# Designing a nanobody against thioredoxin H4

The target was thioredoxin H4 from Arabidopsis thaliana: MAAEEGQVIGCHTNDVWTVQLDKAKESNKLIVIDFTASWCPPCRMIAPIFNDLAKKFMSSAIFFKVDVDELQSVAKEFGVEAMPTFVFIKAGEVVDKLVGANKEDLQAKIVKHTGVTTA

The starting nanobody, numbered sequentially rather than by an antibody scheme, was: EVQLVESGGRLVRTGGSLRLSCAASGRTSDDDRNGWFRQAPGKEREVVAAISWSGSDTWHADFVKGRFTISRDNAKNTVYLQMNSLKPEDTAVYYCAALLTQPNGSFKAYWGQGTQVTVSS

This is the structural model for those sequences.
């Protein structure tokens, strides 16, 4: 549990996803979801950056990874049609979305919704 | 508009071989890719293989590595999936896909109508 803090949470079934998302909503932290696909080159390029951001913002945000081919109904629920798509949830509500692998915009949106800079 | 027409699906015996073809047109950029996906009854669609426009960068799912090979012939606008050592677990509808770059740096997938592959014992 403490050893997993600052790591991206991968969910591979709908049941695990539902439990993990509900737990994350109770934390009062920003939730950031990376909707990805194994066949997607920009998804592979940005994955290490997403992992680093999870470490940098571990006290303020919880980071998930969802493969759209594994969890198709979840991707549909969030309206994901292109990868990568990053969805931002705060206080149980979607507050932002980023489509495409833009690392500067990704970090800027995390700063915006947590109020935390890592200067 | 992307056009994807699969062919070649049929009944084959366990251990047999089959080549699927996909007539694929309507490319949007050199970074686009093509792929093969499959969906067995009662299961979610899963990625099988992907290939770059040039044919030089290929990816295959672990469950088909060593057995299936994606390739392409750009003179014919055709993408292939060579399937060897077929197992009953490979029974599925196989979809050709276009994996198109979007202006924002993402990829979006488009599917054909599918071709049925049935592997019997």
């Amino acid at each position: 549990m403490a050893a997993e803090e600052g790591q991206v949470i991968g969910c591979h079934t709908n049941d695990v996803w539902t439990v993990q998302l509900d737990k994350a909503k109770e934390s009062n932290k920003l939730i950031v979801i990376d909707f990805t696909a194994s066949w997607c080159p920009p998804c592979r390029m940005i994955a290490p950056i997403f992992n680093d951001l999870a470490k940098k913002f571990m006290s303020s945000a919880i980071f998930f990874k969802v493969d759209v081919d594994e969890l198709q109904s979840v991707a549909k629920e969030f309206g994901v049609e292109a990868m990568p798509t990053f969805v931002f949830i705060k206080a149980g509500e979607v507050v932002d979305k980023l489509v495409g692998a833009n690392k500067e915009d990704l970090q800027a949106k995390i700063v915006k919704h947590t109020g935390v800079t890592t200067a | 508009e992307v056009q994807l027409v699969e062919s070649g699906g049929r009944l084959v015996r366990t251990g047999g071989s089959l080549r699927l073809s996909c007539a694929a047109s309507g490319r949007t950029s050199d970074d686009d890719r093509n792929g093969w996906f499959r969906q067995a009854p009662g299961k979610e669609r899963e990625v099988v293989a992907a290939i770059s426009w040039s044919g030089s960068d290929t990816w295959h799912a672990d469950f088909v590595k060593g057995r299936f090979t994606i390739s392409r012939d750009n003179a014919k606008n055709t993408v292939y999936l060579q399937m060897n050592s077929l197992k009953p677990e490979d029974t599925a509808v196989y979809y050709c896909a276009a994996l198109l770059t979007q202006p924002n740096g993402s990829f979006k997938a488009y599917w054909g109508q599918g071709t049925q592959v049935t592997v019997s014992s």

All structures and binding outcomes described here were computed predictions, and none was measured.

## The binder's CDR3 and CDR1 loops

The first design made the mutation Lys108Arg in the binder's CDR3. The starting nanobody, which served as the baseline, could not be placed reliably on the target, so Lys108 had no known partners. The complex with the Lys108Arg variant was predicted to be about as tight as the baseline complex. Exchanging one positive side chain for another left the placement uncertain, and lysine was retained.

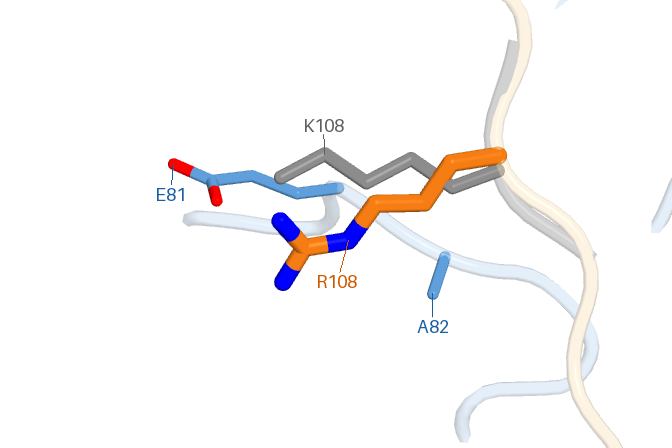
Binder mutation Lys108Arg, with the old side chain in gray, the new one in orange, and target Glu81 and Ala82 in blue. Throughout, dashed lines are the polar contacts of just the one model drawn; some don't hold up in repeat predictions, and the text doesn't count them.

The next design combined Gln102Leu, Ser106Trp and Phe107Gln, at CDR3 positions whose contacts were likewise unknown. Against the target, this variant was predicted to perform worse than the baseline. It gave no dependable structure, so the loss could not be traced to the nonpolar group at 102, the added bulk at 106 or the missing ring at 107.

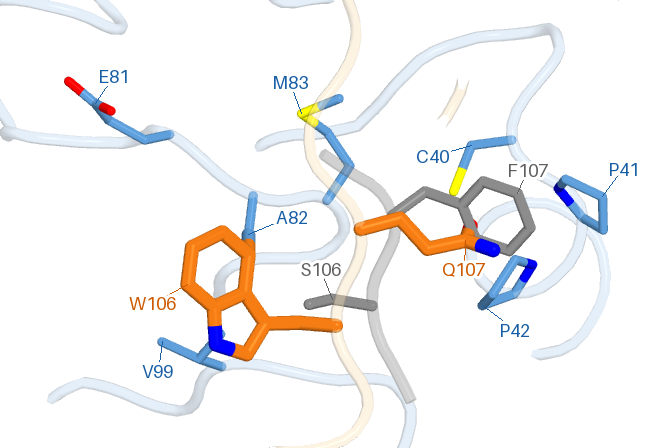
Binder mutations Phe107Gln and Ser106Trp, with target Cys40, Pro41, Pro42, Glu81, Ala82, Met83 and Val99.

Ser106Ile was then tried alone, replacing the binder's small polar serine with a branched hydrophobic residue. The variant was expected to engage the target less strongly than the baseline did. No trustworthy contacts emerged, but the result suggested that position 106 needed either the small size or the polarity of serine.

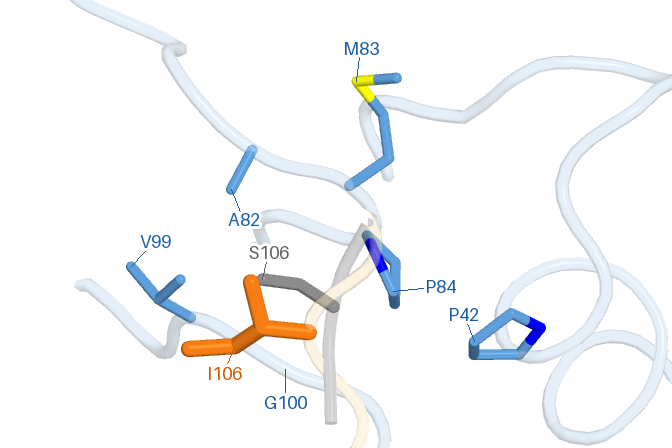
Binder mutation Ser106Ile, with target Pro42, Ala82, Met83, Pro84, Val99 and Gly100.

Gln102Tyr put an aromatic ring in place of a CDR3 amide with no established partner. The modelled complex held together about as tightly as that of the baseline. Its geometry remained unresolved, nothing indicated a use for the ring, and glutamine stayed.

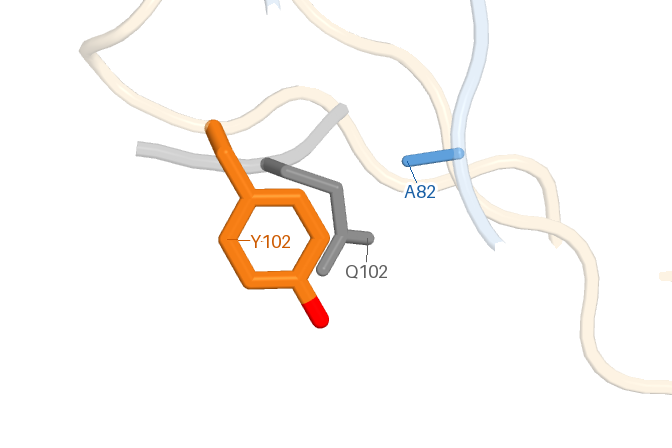
Binder mutation Gln102Tyr, shown with target Ala82.

Leu99Tyr, Gly105Val and Ser106Tyr together enlarged three CDR3 residues, none yet located on the target. In the prediction, this variant performed worse than the baseline. It too lacked a clear binding orientation. The loss fitted a preference for serine at 106, although either of the other mutations could have contributed.

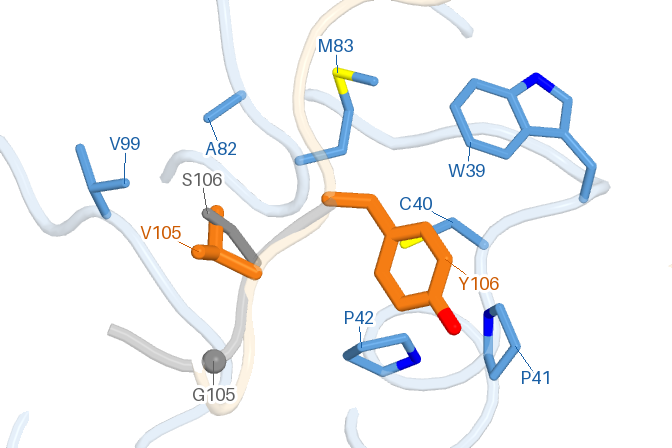
Binder mutations Ser106Tyr and Gly105Val, with target Trp39, Cys40, Pro41, Pro42, Ala82, Met83 and Val99.

Another design joined Thr28Ile and Arg33Tyr in CDR1 to Asn104Asp in CDR3, again at positions without assignable contacts. The variant was computed to engage the target about as strongly as the baseline did. Making the binder more negative overall had not settled its placement, and the mutations were set aside.

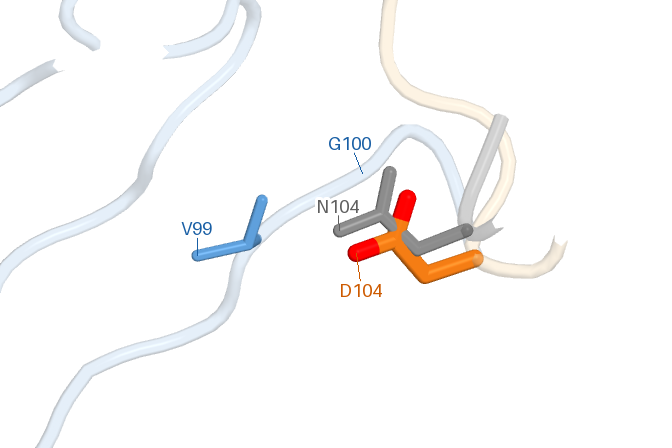
Binder mutation Asn104Asp, shown with target Val99 and Gly100.

Asn104Lys replaced the same neutral binder asparagine with a long, positively charged side chain. The resulting complex was predicted to be about as tight as the baseline complex. There was still no reliable structure and no sign that positive charge helped here, so the baseline stood.

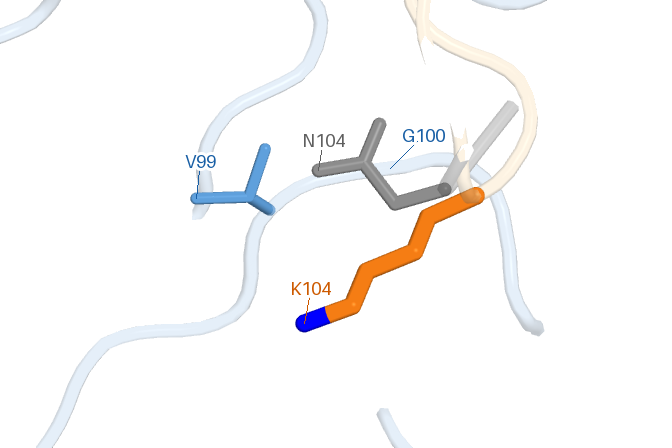
Binder mutation Asn104Lys, shown with target Val99 and Gly100.

Asn104His instead exchanged the amide, its partners still unknown, for a polar ring. Against the target, the variant's predicted performance was on par with the baseline, and it was not adopted. This time a contact could be identified: the backbone of His104 formed a hydrogen bond with the backbone of target Ala101. Such a bond needs no particular side chain, which may explain the tolerance at this position.

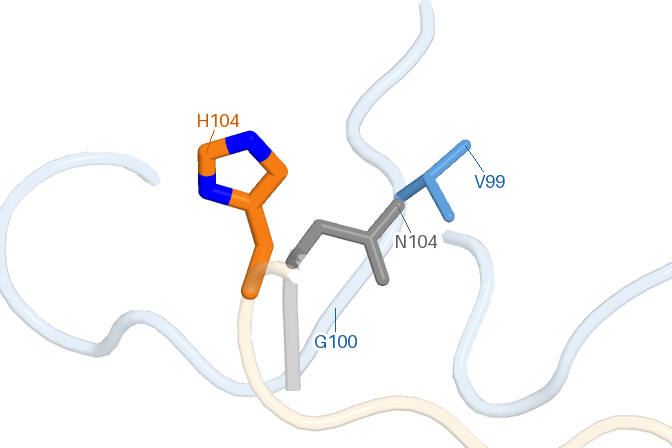
Binder mutation Asn104His, shown with target Val99 and Gly100.

Phe107Tyr added a hydroxyl to a CDR3 ring that had no defined place on the target. The variant was predicted to engage the target more strongly than the baseline did, and it became the new baseline. Tyr107 rested against target Trp39, Pro41 and Pro42, while its backbone hydrogen-bonded to that of target Met83. The tryptophan and prolines belong to the thioredoxin active-site motif. Their rings offered a plausible nonpolar seat for the side chain, but these contacts did not explain the advantage of tyrosine over phenylalanine.

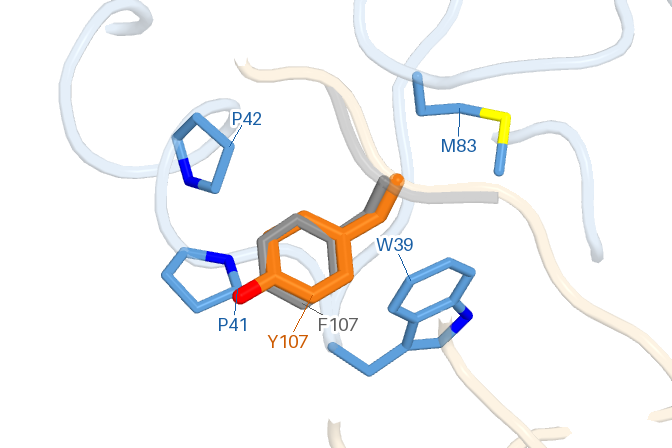
Binder mutation Phe107Tyr, with target Trp39, Pro41, Pro42 and Met83.

## The target loops around Met83 and Ala101

With Tyr107 in place, the binder received Asp30Ile, Gly105Asn and Ala109Pro. Asp30 had made no consistent contact, Gly105 had only grazed target Pro42, and Ala109 had lain against target Trp39. The modelled complex was tighter than that of the baseline, and all three mutations were carried forward.

Ile30 also lacked a lasting partner. Asn105 made a backbone-to-backbone hydrogen bond with target Ala101, along with further hydrogen bonding to that residue's backbone, and Pro109 touched both target Trp39 and Met83. Elsewhere, binder Val47 met target Asp69 and binder Asn104 bonded to the backbone of target Val99, while binder Ser106 eased away from target Ala82. Removing a glycine and adding a proline both restrict a backbone, so CDR3 may have been steadied in a useful shape, though no mutation could be credited individually.

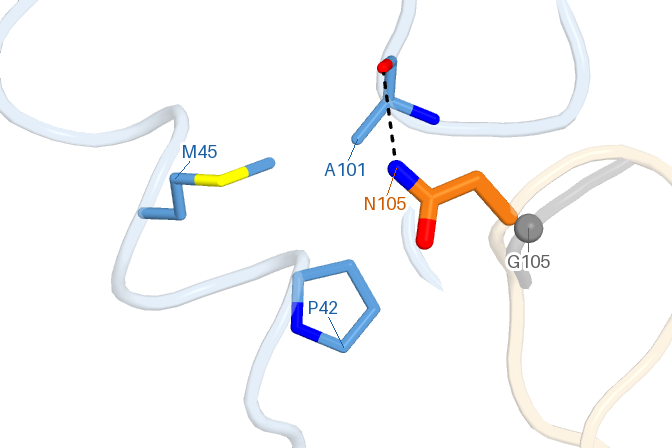
Binder mutation Gly105Asn, with target Pro42, Met45 and Ala101.

The next design combined Arg33Tyr, Asn104Asp and Tyr107Phe. Binder Arg33 had touched target Pro41, close to the like charge of target Arg44. Asn104 had contacted target Val99 and bonded to its backbone, and Tyr107 had covered target Trp39, Pro41 and Pro42 while bonding to the Met83 backbone. This variant was predicted to perform far worse than the baseline, and it could no longer be positioned with confidence. Undoing the earlier gain at 107 was a plausible cause, but the two charge changes might also have mattered.

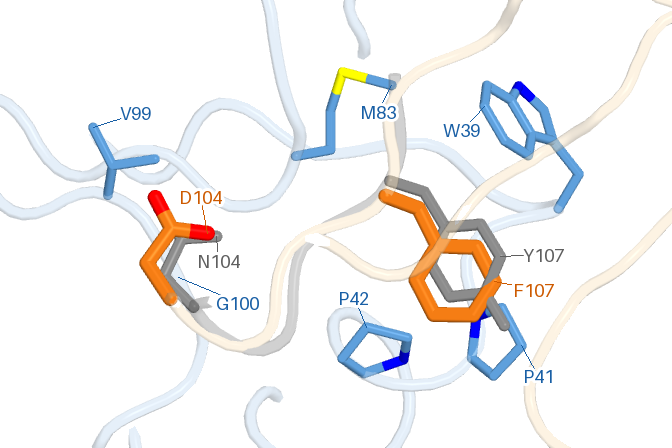
Binder mutations Tyr107Phe and Asn104Asp, with target Trp39, Pro41, Pro42, Met83, Val99 and Gly100.

Asn104Tyr alone replaced the binder asparagine that lay against target Val99 and bonded to its backbone. The variant was expected to engage the target about as strongly as the baseline did, and it was not kept. Tyr104 made a backbone hydrogen bond with target Ala101 instead. Binder Asn105 settled against target Pro42 and Ala101 but gave up its additional bond to the Ala101 backbone, and binder Val47 left target Asp69. The gains and losses apparently cancelled.

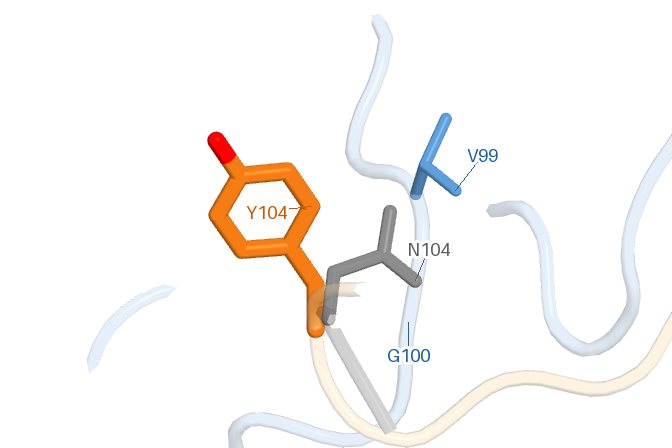
Binder mutation Asn104Tyr, shown with target Val99 and Gly100.

Arg33Met, Ser106Val and Pro109Tyr followed as a group. Binder Arg33 had sat on target Pro41, and Pro109 on target Trp39 and Met83. Ser106 had lightly brushed target Pro42, Ala82, Met83, Pro84, Val99 and Gly100. The complex was predicted to be far less tight than the baseline complex, and it had no dependable geometry. With so many neighbors, position 106 probably had little room for a branched side chain, in keeping with Ser106Ile. The loss of the proline or the arginine could also have been responsible.

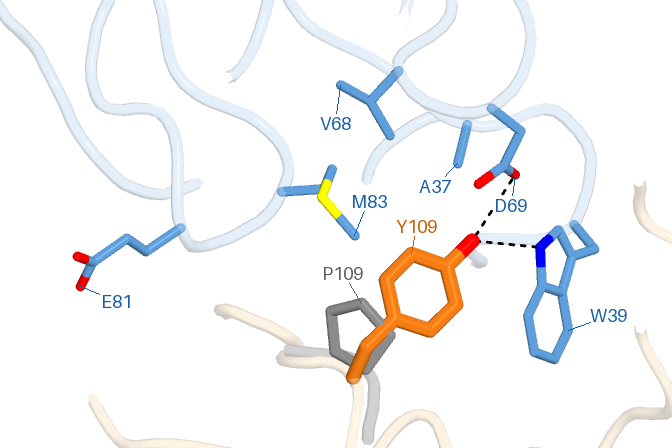
Binder mutation Pro109Tyr, with target Ala37, Trp39, Val68, Asp69, Glu81 and Met83.

## The surface around target Trp39

One design brought together Asn34Thr in CDR1, Ala50Tyr in CDR2 and Asn104Tyr in CDR3. Asn34 had lacked a regular partner, Ala50 had only just reached target Trp39, and Asn104 had contacted target Val99. The variant was computed to engage the target more strongly than the baseline did, and it took over as the baseline.

Thr34 made no consistent contact, Tyr50 lay against target Trp39, and Tyr104 bonded through its backbone to target Ala101. The shifts at binder Asn105 and Val47 seen with Asn104Tyr alone recurred. In addition, binder Arg45 met target Gln72, and binder Trp59 left target Ser38. Because Asn104Tyr had been neutral by itself, fuller coverage of the target tryptophan by Tyr50 was the likeliest explanation, although an indirect effect of Thr34 or of the combination remained possible.

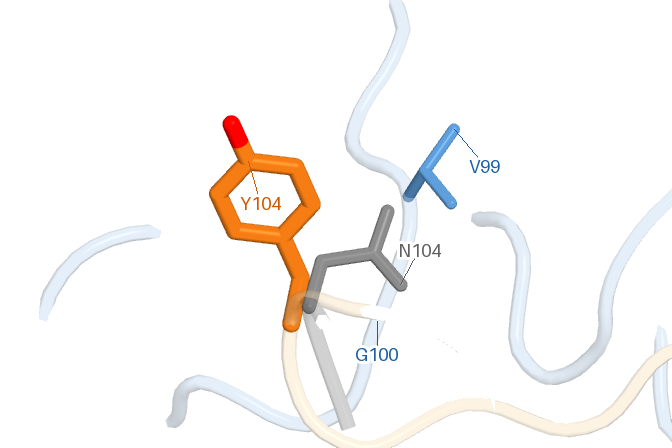
Binder mutation Asn104Tyr, with target residues Val99 and Gly100.

Tyr50Ala, Tyr104Asp and Tyr107Phe then replaced three binder tyrosines. Tyr50 had touched target Trp39, Tyr104 had bonded to target Ala101, and Tyr107 had contacted target Trp39, Pro41, Pro42 and Met83. Against the target, the variant's predicted performance was far worse than the baseline.

Ala50 scarcely reached the tryptophan, and Asp104 leaned on target Val99 without the Ala101 bond. The accompanying shifts at binder Arg45, Val47, Trp59 and Asn105 were reversed. Phe107 kept the same contacts as tyrosine, so lost packing at 50 offered a more visible reason. However, phenylalanine had already fared less well than tyrosine at 107, and the effects could not be separated.

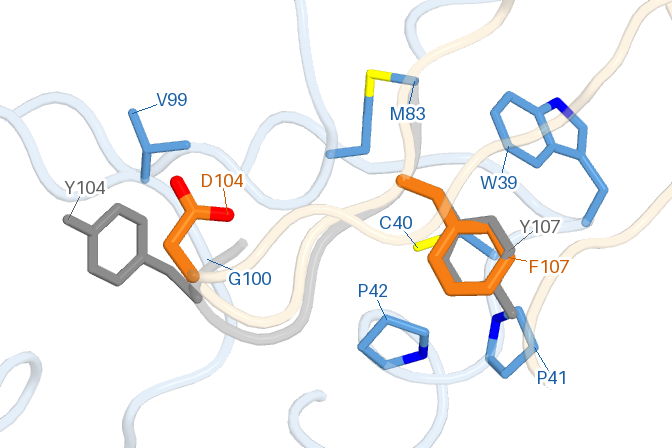
Binder mutations Tyr107Phe and Tyr104Asp, with target Trp39, Cys40, Pro41, Pro42, Met83, Val99 and Gly100.

## CDR3 beside target Pro42 and Glu81

The next design carried Asn105Leu, Ser106Phe and Lys108Arg. Binder Asn105 had touched target Pro42 and Ala101 and bonded to the latter's backbone, while Ser106 had kept its light surrounding contacts. Lys108 had lain along target Glu81 and Ala82, forming a salt bridge with the glutamate. The variant was predicted to engage the target far less strongly than the baseline did, and its placement became unreliable. Since Lys108Arg had been neutral earlier, crowding at 106 or loss of the amide at 105 seemed the more likely cause.

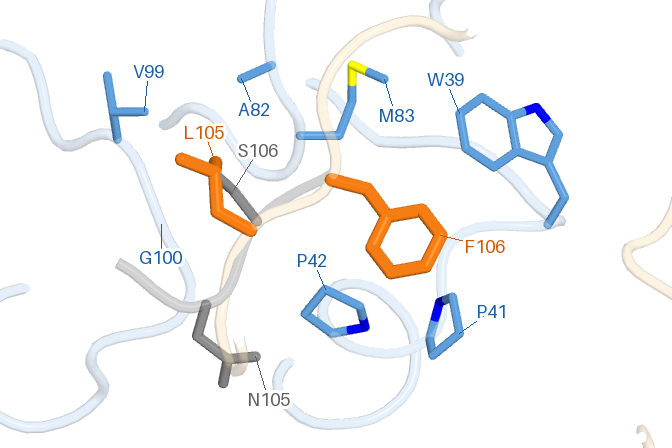
Binder mutations Asn105Leu and Ser106Phe, with target Trp39, Pro41, Pro42, Ala82, Met83, Val99 and Gly100.

Tyr107Val substituted a compact, branched side chain for the binder ring that rested on target Trp39, Pro41 and Pro42. The modelled complex was tighter than the baseline complex, and Val107 was carried forward. Valine retained target Trp39, Pro42 and the backbone bond to Met83, but touched Cys40 in place of Pro41. Binder Arg33 also no longer sat close to target Arg44.

An aromatic ring was therefore not required at 107. Valine may have fitted more snugly beside the cysteine, and its preference for an extended backbone may have supported the bond to Met83. Reduced repulsion between the arginines could also have helped.

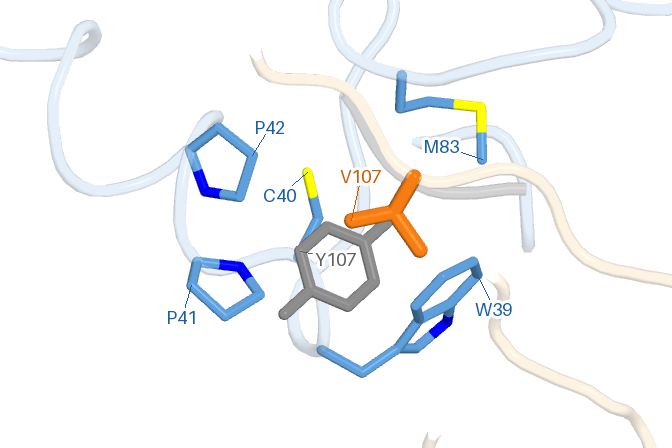
Binder mutation Tyr107Val, with target Trp39, Cys40, Pro41, Pro42 and Met83.

Lys108Arg was tried alone on this baseline, where the binder lysine contacted target Ala82 and formed its salt bridge with target Glu81. The variant was predicted to perform on par with the baseline, and lysine stayed. Arginine reproduced the packing and the salt bridge, although binder Arg45 lost a backbone hydrogen bond with target Asp69. Either long, positive side chain appeared to suit the glutamate.

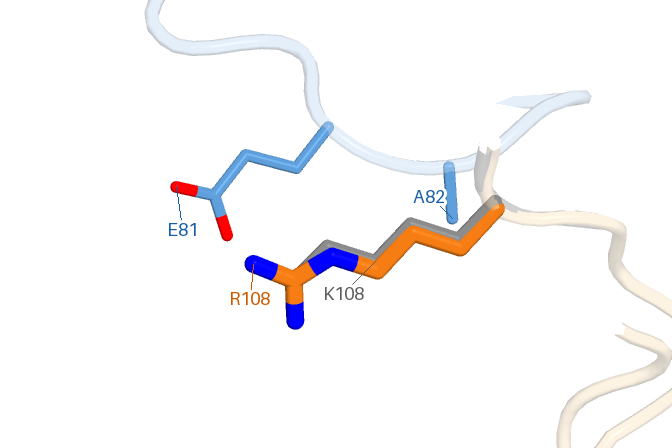
Binder mutation Lys108Arg, shown with target Glu81 and Ala82.

## The whole interface

The best design overall differed from the start by Asp30Ile, Asn34Thr, Ala50Tyr, Asn104Tyr, Gly105Asn, Phe107Val and Ala109Pro. It was predicted to bind far better than the starting nanobody, with a confidently modelled interface.

Its sequence was: EVQLVESGGRLVRTGGSLRLSCAASGRTSIDDRTGWFRQAPGKEREVVAYISWSGSDTWHADFVKGRFTISRDNAKNTVYLQMNSLKPEDTAVYYCAALLTQPYNSVKPYWGQGTQVTVSS

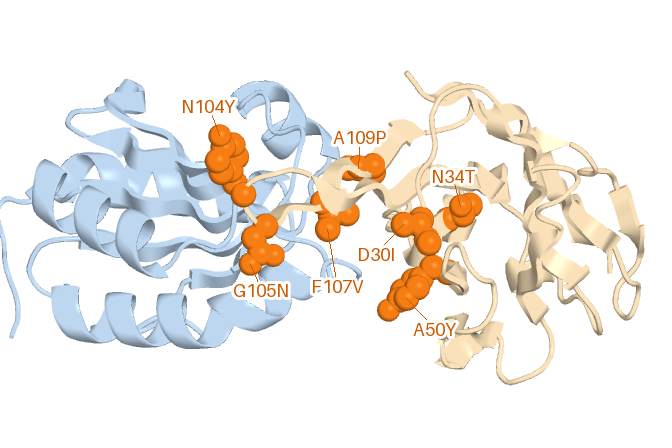
The whole final complex, with the target in pale blue, the binder in pale orange, and side chains that differ from the start as orange spheres.

The predictions favored a binder that surrounded target Trp39 with nonpolar and aromatic side chains, here Phe37, Val47, Tyr50, Leu99, Val107 and Pro109. The clearest evidence came at binder position 107, where single mutations put valine above tyrosine and tyrosine above phenylalanine. Tyr50 and Pro109 were supported only as parts of combined changes. Binder Arg33 added a hydrogen bond to the target Trp39 backbone and contact with Pro41.

Around this core, the models favored backbone pairing of binder residues 104 and 105 with target Ala101, and of 107 with target Met83. Position 104 accepted varied side chains, while the favored designs carried asparagine at 105. Lysine or arginine at 108 complemented target Glu81. The framework contributed too, with binder Arg45 forming a salt bridge to target Asp69 and binder Gln39 a hydrogen bond to target Gln72.

The main change to avoid was enlarging binder Ser106, since every design that did so was predicted to bind worse, although only isoleucine was tested alone. The predictions also disfavored the combinations that restored phenylalanine at 107 alongside aspartate at 104. They favored a CDR3 that stayed small at 106, compact and hydrophobic at 107, and positive at 108.